# Antibody contacts on the strands and helix of a DUF905 protein

This site on the DUF905 domain-containing protein from Enterobacterales poses a mixed chemical problem. Its strands set tryptophans beside arginines, an adjoining loop carries glutamates, and a helix presents leucine, cysteine and tyrosine. An antibody Fv has to cover the nonpolar surfaces without leaving neighbouring charges cut off from both water and partners. The structures and binding effects described here are plausible, but all are computed and none is measured.

Target sequence: MHTEPALSLPDGPFTRHQATSLTELYKNVAIEDDQGTHFRLVVRYNGTMVWRAWNFEPEAGRLLNCYITSYGIRKP

Starting Fv: VH: QVQLVQSGAEVKKPGSSVKVSCKASGGTFRKLTFSWVRQAPGQGLEWMGGIPIKPGLANYAQKFQGRVTITADESTSTAYMELSSLRSEDTAVYYCARDVFAPGGPSRVLDVWGQGTLVTVSS VL: AIRMTQSPSSVSASVGDRVTITCRASQGISNDLAWYQQKPGRAPKLLISTASIRESGVPSRFSGGGSGRGFTLTISSLQLEDFATYYCQQDYTTPFTFGQGTKVEIK

In silico complex, binder last:
Amino acid sequence: MHTEPALSLPDGPFTRHQATSLTELYKNVAIEDDQGTHFRLVVRYNGTMVWRAWNFEPEAGRLLNCYITSYGIRKP
Amino acid sequence: QVQLVQSGAEVKKPGSSVKVSCKASGGTFRKLTFSWVRQAPGQGLEWMGGIPIKPGLANYAQKFQGRVTITADESTSTAYMELSSLRSEDTAVYYCARDVFAPGGPSRVLDVWGQGTLVTVSS
Amino acid sequence: AIRMTQSPSSVSASVGDRVTITCRASQGISNDLAWYQQKPGRAPKLLISTASIRESGVPSRFSGGGSGRGFTLTISSLQLEDFATYYCQQDYTTPFTFGQGTKVEIK
Repeated sequence: MHTEPALSLPDGPFTRHQATSLTELYKNVAIEDDQGTHFRLVVRYNGTMVWRAWNFEPEAGRLLNCYITSYGIRKP
Repeated sequence: QVQLVQSGAEVKKPGSSVKVSCKASGGTFRKLTFSWVRQAPGQGLEWMGGIPIKPGLANYAQKFQGRVTITADESTSTAYMELSSLRSEDTAVYYCARDVFAPGGPSRVLDVWGQGTLVTVSS
Repeated sequence: AIRMTQSPSSVSASVGDRVTITCRASQGISNDLAWYQQKPGRAPKLLISTASIRESGVPSRFSGGGSGRGFTLTISSLQLEDFATYYCQQDYTTPFTFGQGTKVEIK
């Protein structure tokens, strides 16, 4: 049995599929402000937003990966 | 309540570098995000970049990529901005500011500012 | 980078006047816009976030409006302490660019 690869975003823009995979893995990572082709991926900790980025931002994945590593809470 | 105190004014020659410090008091330093903004004499405000202390990964405006380095030292509760290869047009007041997400919305705002640091670049 | 254009560059006004400052973005930025006030020799001060939400302690005579590309800051009855330079800033995406500023001067 093979586990999924380590889950991270590309350094720049990311896809809905990539974002959805993270929201399924982490309790505190969510898609918000969803306008269809444009949406934000948001990291919250203890009810407070600690980061967010649009799926199209040039450094979106790089910074989101760092915040998810630091603040992400895996689902059981 | 967070207060930001910056290092003093500096006079620099073209081609040199400057490193401005921003010491935070109050709040929890590792939960802060800092932005750096400059203002040339008689001119407007220009965002240069910022650093969230955790995870400590700086980001920069493209204009300054390669010349600016933004860092932080948690042991001294201090953020730094270093600008290299100085030119006369880099003469400005350099501000640090706390960068937060506004209550009730996704907006990022600069709600606490340092006093500013005048950097003069002249031959 | 998103260009923010303010108008007018300056305005001369009297105490009690209504002053409106316009900020226009080079692309849609939703309501991701803040307004700052700056007096000479001082750091800027946050007035309004999210296009229309006043920061705590900001007088109700300041109001913000707009969305998308066009935004306004209105001072409904200008006071002596309101003579300053005002800047808009977008926080939609990096770099977080400012408008050029609008100087409000006493007539």

Antibody residues are marked HC (heavy chain) or LC (light chain), and unmarked residues belong to the target. Numbering runs sequentially along each chain. Each design is made from, and compared with, the best so far, called the incumbent.

## The tryptophans and arginines of the strands

LC Y92K is predicted to bind worse than the starting Fv. In CDR-L3, LC Tyr92 lies against Trp54 and Phe56. The lysine design cannot be placed reliably on the target, but a flexible, charged chain is probably a poor substitute for a ring among these aromatics.

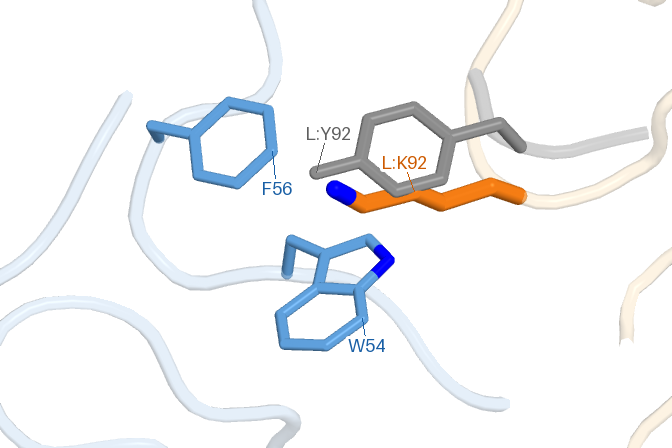
LC Y92K beside Trp54 and Phe56, with the old side chain in gray, the new one in orange and target residues in blue. Throughout, dashed lines are the polar contacts of just the one model drawn; the text goes by what most predictions agree on, which may be fewer bonds.

With HC R108W, predicted binding is weaker. HC Arg108 in CDR-H3 rests against Trp51, a pairing that can draw on the attraction between a cation and an aromatic face. How the bulkier tryptophan sits is uncertain.

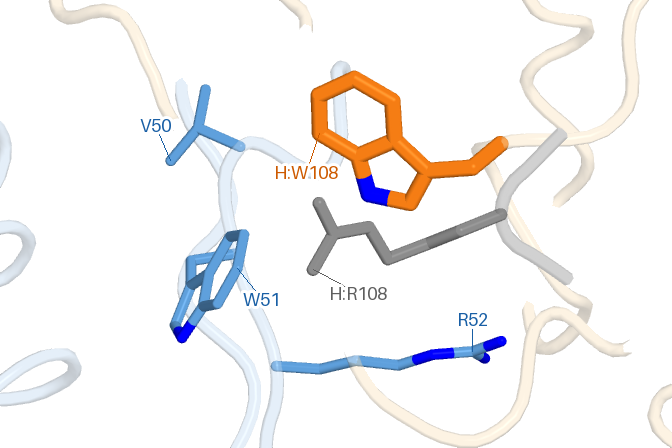
HC R108W with Val50, Trp51 and Arg52.

HC R108P also weakens predicted binding and yields no dependable structure. Proline lacks the reach of arginine and constrains the backbone. Together, these replacements suggest that Trp51 favors a long, positively charged neighbour.

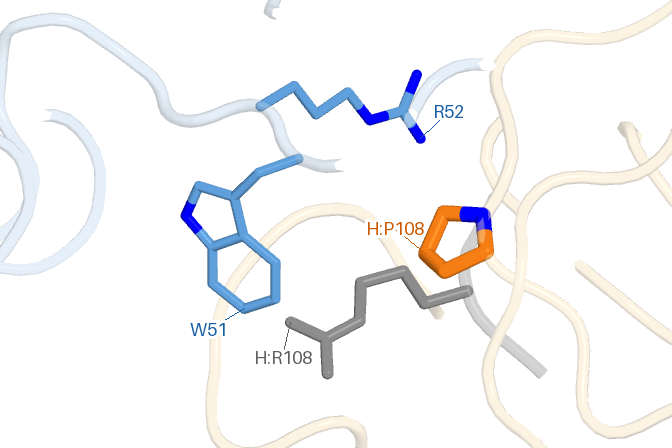
HC R108P with Trp51 and Arg52.

The LC D32Y design is predicted to bind worse. LC Asp32 in CDR-L1 forms a salt bridge with Arg40, which a neutral tyrosine cannot keep. That loss is a likely cause, although the new arrangement is unresolved.

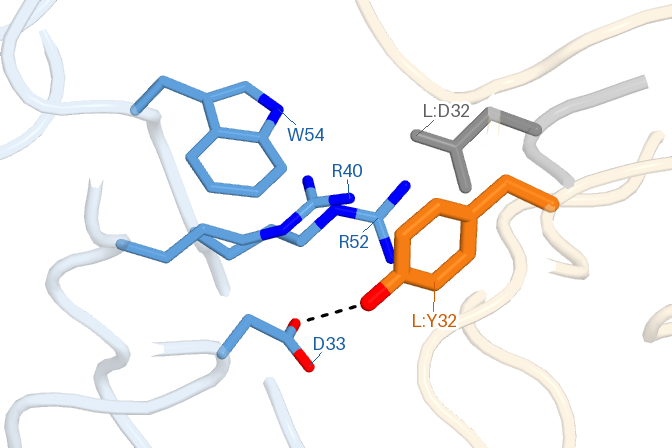
LC D32Y among the target's Asp33, Arg40, Arg52 and Trp54.

## The rim near Tyr71

HC R30E leaves predicted binding about the same, so the starting Fv remains the incumbent. Arginine and glutamate alike only graze Tyr71 from this CDR-H1 position, which may be too peripheral for its charge to matter.

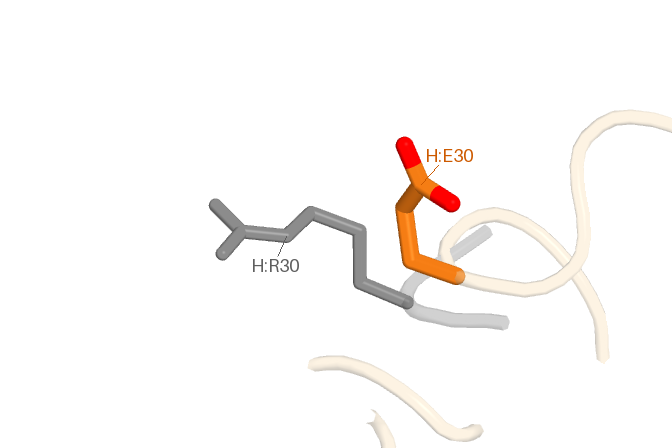
HC R30E, with no target residue near enough to be drawn.

## CDR-H3 beside Arg52

HC P106D is predicted to bind better and becomes the incumbent. HC Pro106 offers a backbone hydrogen bond to Arg52. Aspartate keeps that bond, adds a salt bridge to Arg44 and touches Met49, while LC Tyr92 gains a backbone hydrogen bond to Arg40. A carboxylate appears to suit this arginine-rich patch, adding a charge pair without sacrificing the backbone contact.

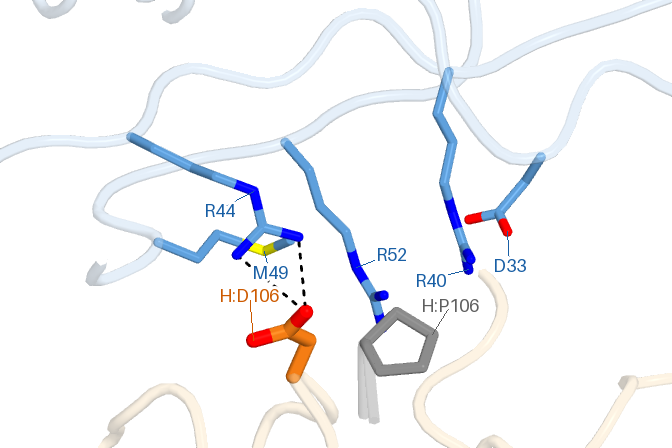
HC P106D with Asp33, Arg40, Arg44, Met49 and Arg52.

## CDR-H2 between the helix and Trp51

Adding HC A58L makes little difference to predicted binding, and the edit is not kept. HC Ala58 only brushes Arg62, and leucine finds no lasting partner, so its extra nonpolar surface seems to go unused.

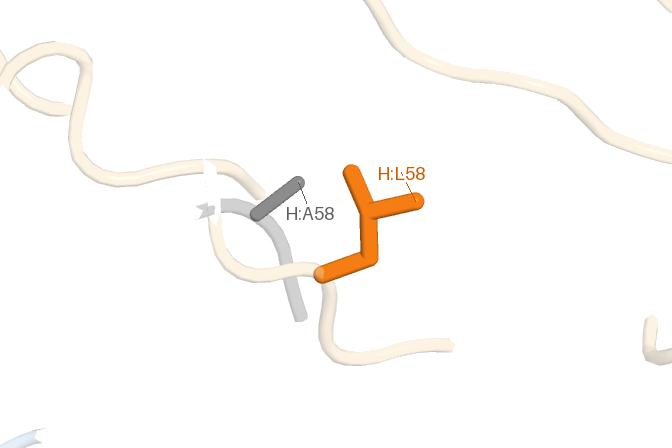
HC A58L, with no target residue within drawing distance.

For HC P52M, predicted binding is far weaker. HC Pro52 sits against Trp51 in the incumbent, whereas the methionine design has no trustworthy placement. The compact proline ring may both shape CDR-H2 and fit a space too tight for a longer chain.

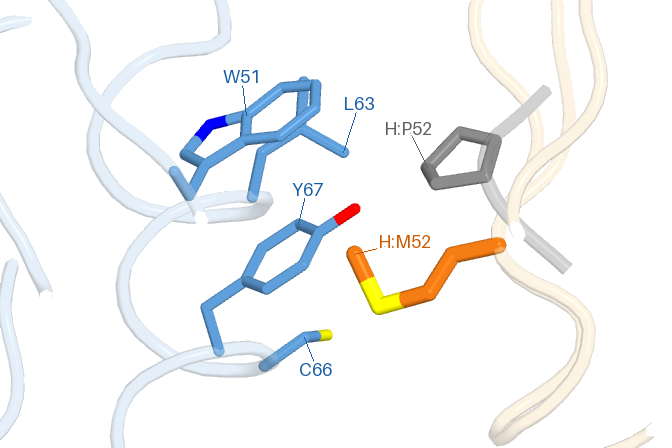
HC P52M with Trp51, Leu63, Cys66 and Tyr67.

## The strand from Met49 to Arg52

HC F101S is predicted to bind far worse. The ring of HC Phe101 lies across Met49, Val50, Trp51 and Arg52. A small, polar serine could hardly cover that stretch, which may explain why this design settles into no clear binding mode.

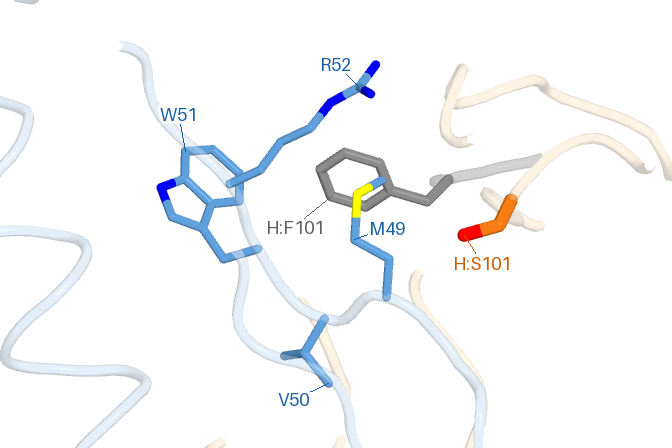
HC F101S beside Met49, Val50, Trp51 and Arg52.

LC D91E gives weaker predicted binding. LC Asp91 forms a salt bridge with Arg52, but glutamate holds no steady contact despite carrying the same charge. Elsewhere, HC Ala58 gains a backbone hydrogen bond to Arg62 and HC Asn59 meets Leu63, without making up the difference. The salt bridge apparently depends on side-chain length, down to a single methylene.

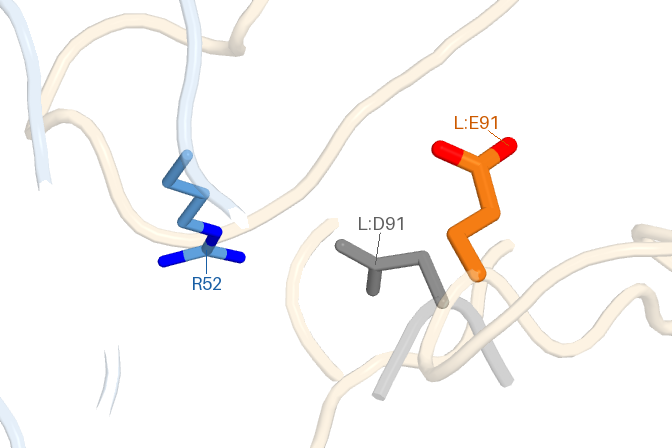
LC D91E beside Arg52.

## Nonpolar surfaces of the helix and strand

The HC L57N design is predicted to bind worse. HC Leu57 leans on Arg62 and Leu63, while asparagine touches Cys66 instead. A polar amide is probably a poorer match for this largely nonpolar part of the helix.

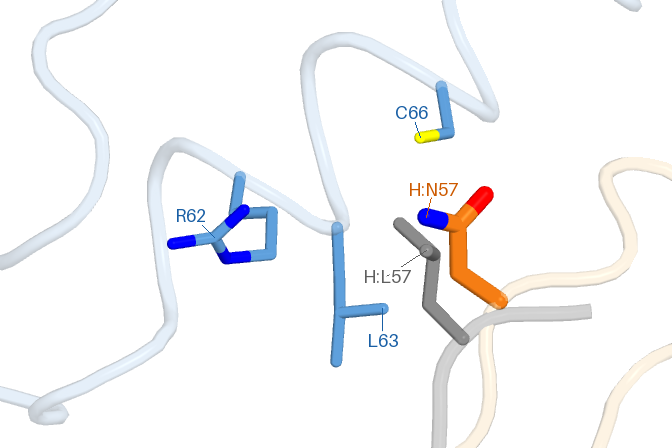
HC L57N with Arg62, Leu63 and Cys66.

With HC F101A, predicted binding is far weaker. The phenylalanine contacts from Met49 to Arg52 again give way to an uncertain structure. Since nonpolar alanine fares much like serine, the likely problem in both is the missing ring, more than polarity.

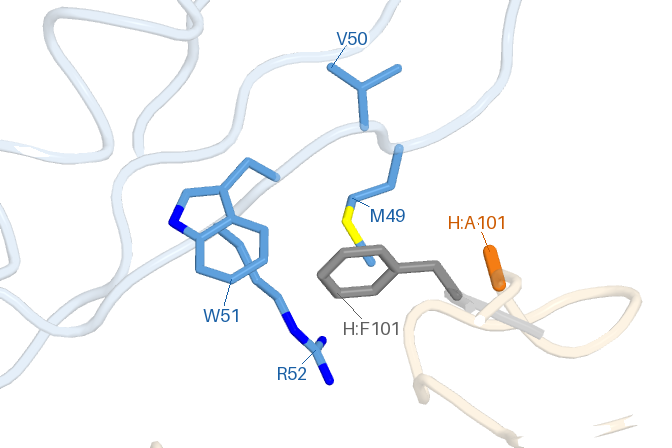
HC F101A beside Met49, Val50, Trp51 and Arg52.

## CDR-L3 and the acidic loop

LC P95R is predicted to bind far better, and it joins HC P106D in the incumbent. LC Pro95 has no stable target contact, and arginine only skims Glu57 and Pro58, too little to explain so large a gain. Other contacts appear, however: LC Thr93 with Glu57, LC Thr94 with Trp51, and HC Asn59 with Leu63. Removing proline may let CDR-L3 settle closer, and a positive charge may suit the acidic loop, but this design cannot separate those effects.

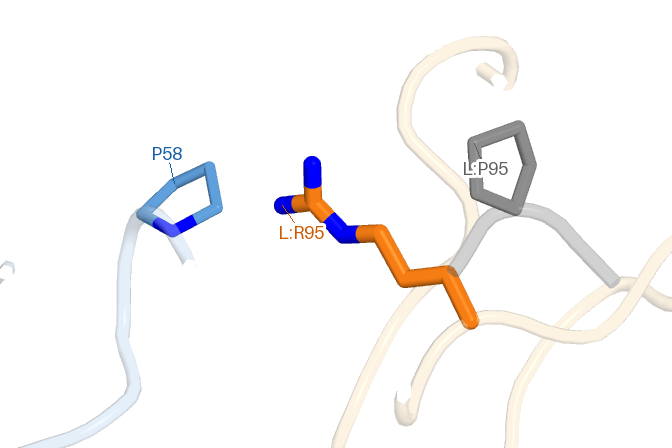
LC P95R near Pro58.

## CDR-H2 along the helix

HC L57Y is predicted to bind about as well as the new incumbent and is not carried forward. HC Leu57 now touches Arg62, Leu63 and Cys66, whereas tyrosine keeps only Cys66.

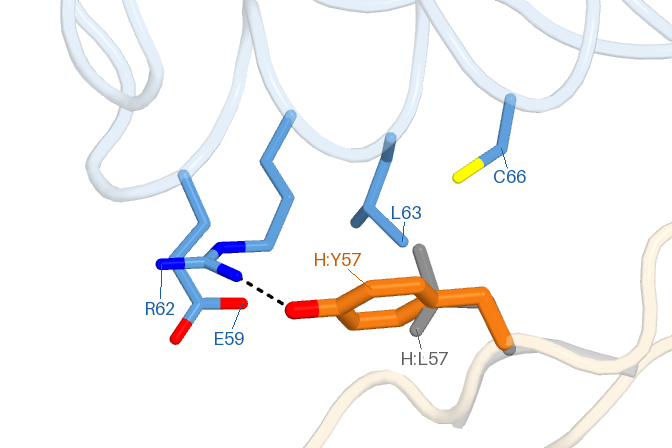
HC L57Y with Glu59, Arg62, Leu63 and Cys66.

HC L57F likewise leaves predicted binding essentially unchanged, so leucine stays. Phenylalanine also contacts only Cys66. Asparagine does the same in an earlier incumbent, so losing Arg62 and Leu63 is unlikely to explain its poorer result alone. Sizeable nonpolar surface may matter more here than the exact partners.

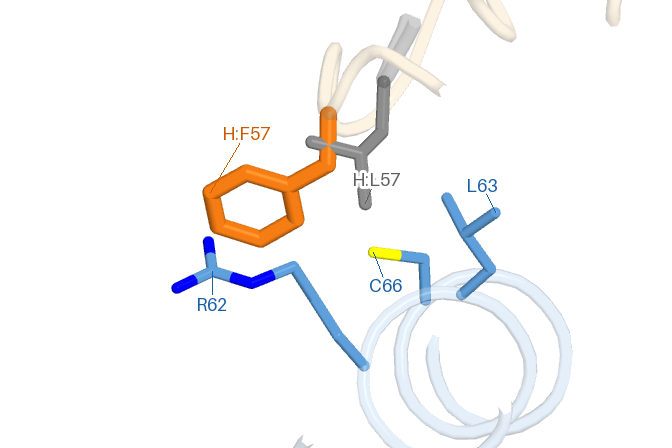
HC L57F with Arg62, Leu63 and Cys66.

With HC P55F, predicted binding is stronger, and this design becomes the incumbent. Phenylalanine retains the proline's contacts with Cys66 and Tyr67 and extends to Ser70. Nearby, HC Lys54 gains a hydrogen bond to Ser70, HC Pro52 trades Tyr67 for Leu63, and HC Leu57 releases Cys66. Farther off, LC Asp91 adds a backbone hydrogen bond to Arg52. The larger ring plausibly covers the helix more fully, though these adjustments may contribute too.

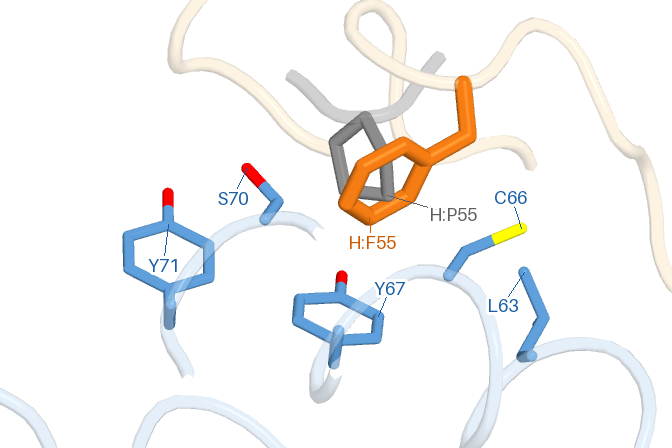
HC P55F with Leu63, Cys66, Tyr67, Ser70 and Tyr71.

## CDR-L3 from Trp54 to Glu57

LC Y92I is predicted to bind worse. Like tyrosine, isoleucine touches Trp54 and makes backbone hydrogen bonds to Arg40 and Trp54, but neighbouring LC Asp91 loses its backbone bond to Arg52. Taken with the lysine design, this suggests that tyrosine better covers Trp54 or better supports the local loop shape.

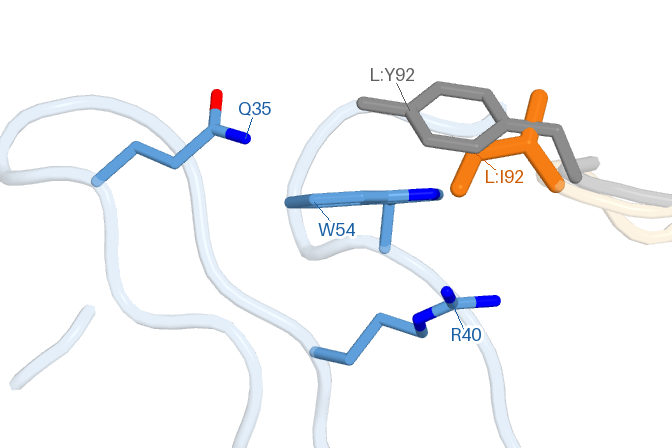
LC Y92I with Gln35, Arg40 and Trp54.

LC T93K weakens predicted binding. LC Thr93 nestles against Glu57, while lysine lies against Phe56 and forms no salt bridge with the glutamate. The longer chain may simply overshoot, as a nearby opposite charge does not guarantee a pair.

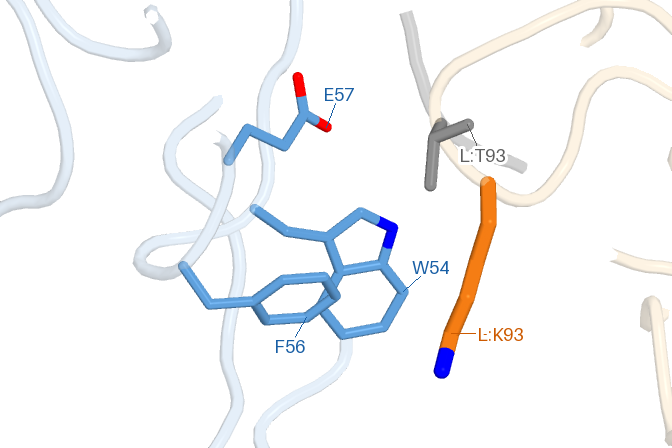
LC T93K with Trp54, Phe56 and Glu57.

## The whole interface

The best design carries HC P55F/P106D and LC P95R. It is predicted to bind far better than the starting Fv, and its interface is modelled with confidence.

Final Fv: VH: QVQLVQSGAEVKKPGSSVKVSCKASGGTFRKLTFSWVRQAPGQGLEWMGGIPIKFGLANYAQKFQGRVTITADESTSTAYMELSSLRSEDTAVYYCARDVFAPGGDSRVLDVWGQGTLVTVSS VL: AIRMTQSPSSVSASVGDRVTITCRASQGISNDLAWYQQKPGRAPKLLISTASIRESGVPSRFSGGGSGRGFTLTISSLQLEDFATYYCQQDYTTRFTFGQGTKVEIK

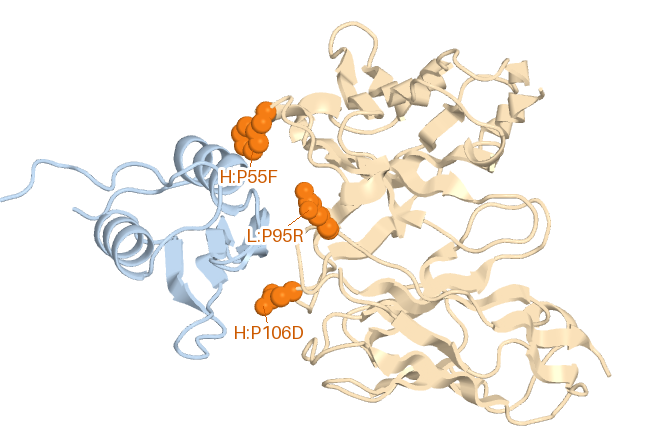
The final complex, with the target in pale blue, the antibody in pale orange and the side chains that differ from the start as orange spheres.

On the strands, the predictions favor aromatic rings at HC Phe101, across Met49 to Arg52, and at LC Tyr92, against Trp54, along with the long cation of HC Arg108 on Trp51. They also favor short acidic side chains facing the arginines: LC Asp32 for Arg40 and Arg52, LC Asp91 for Arg52, and HC Asp106 for Arg44, even though the last lies near the like charge of the target's Glu32.

On the helix, the modelled preference is for a ring at HC Phe55, compact HC Pro52, and leucine or an aromatic at HC position 57. Near the acidic loop, it is for small LC Thr93 and for LC Arg95, whose benefit may be largely indirect. The edits tried at HC positions 30 and 58 make little predicted difference.

The predictions argue most strongly against shrinking HC Phe101 or putting methionine at HC position 52. They also disfavor lengthening LC Asp91, or placing tyrosine at LC position 32, asparagine at HC position 57 or lysine at LC position 93. Every retained edit replaces a proline, yet so does one of the most damaging, so each proline needs judging in its own surroundings.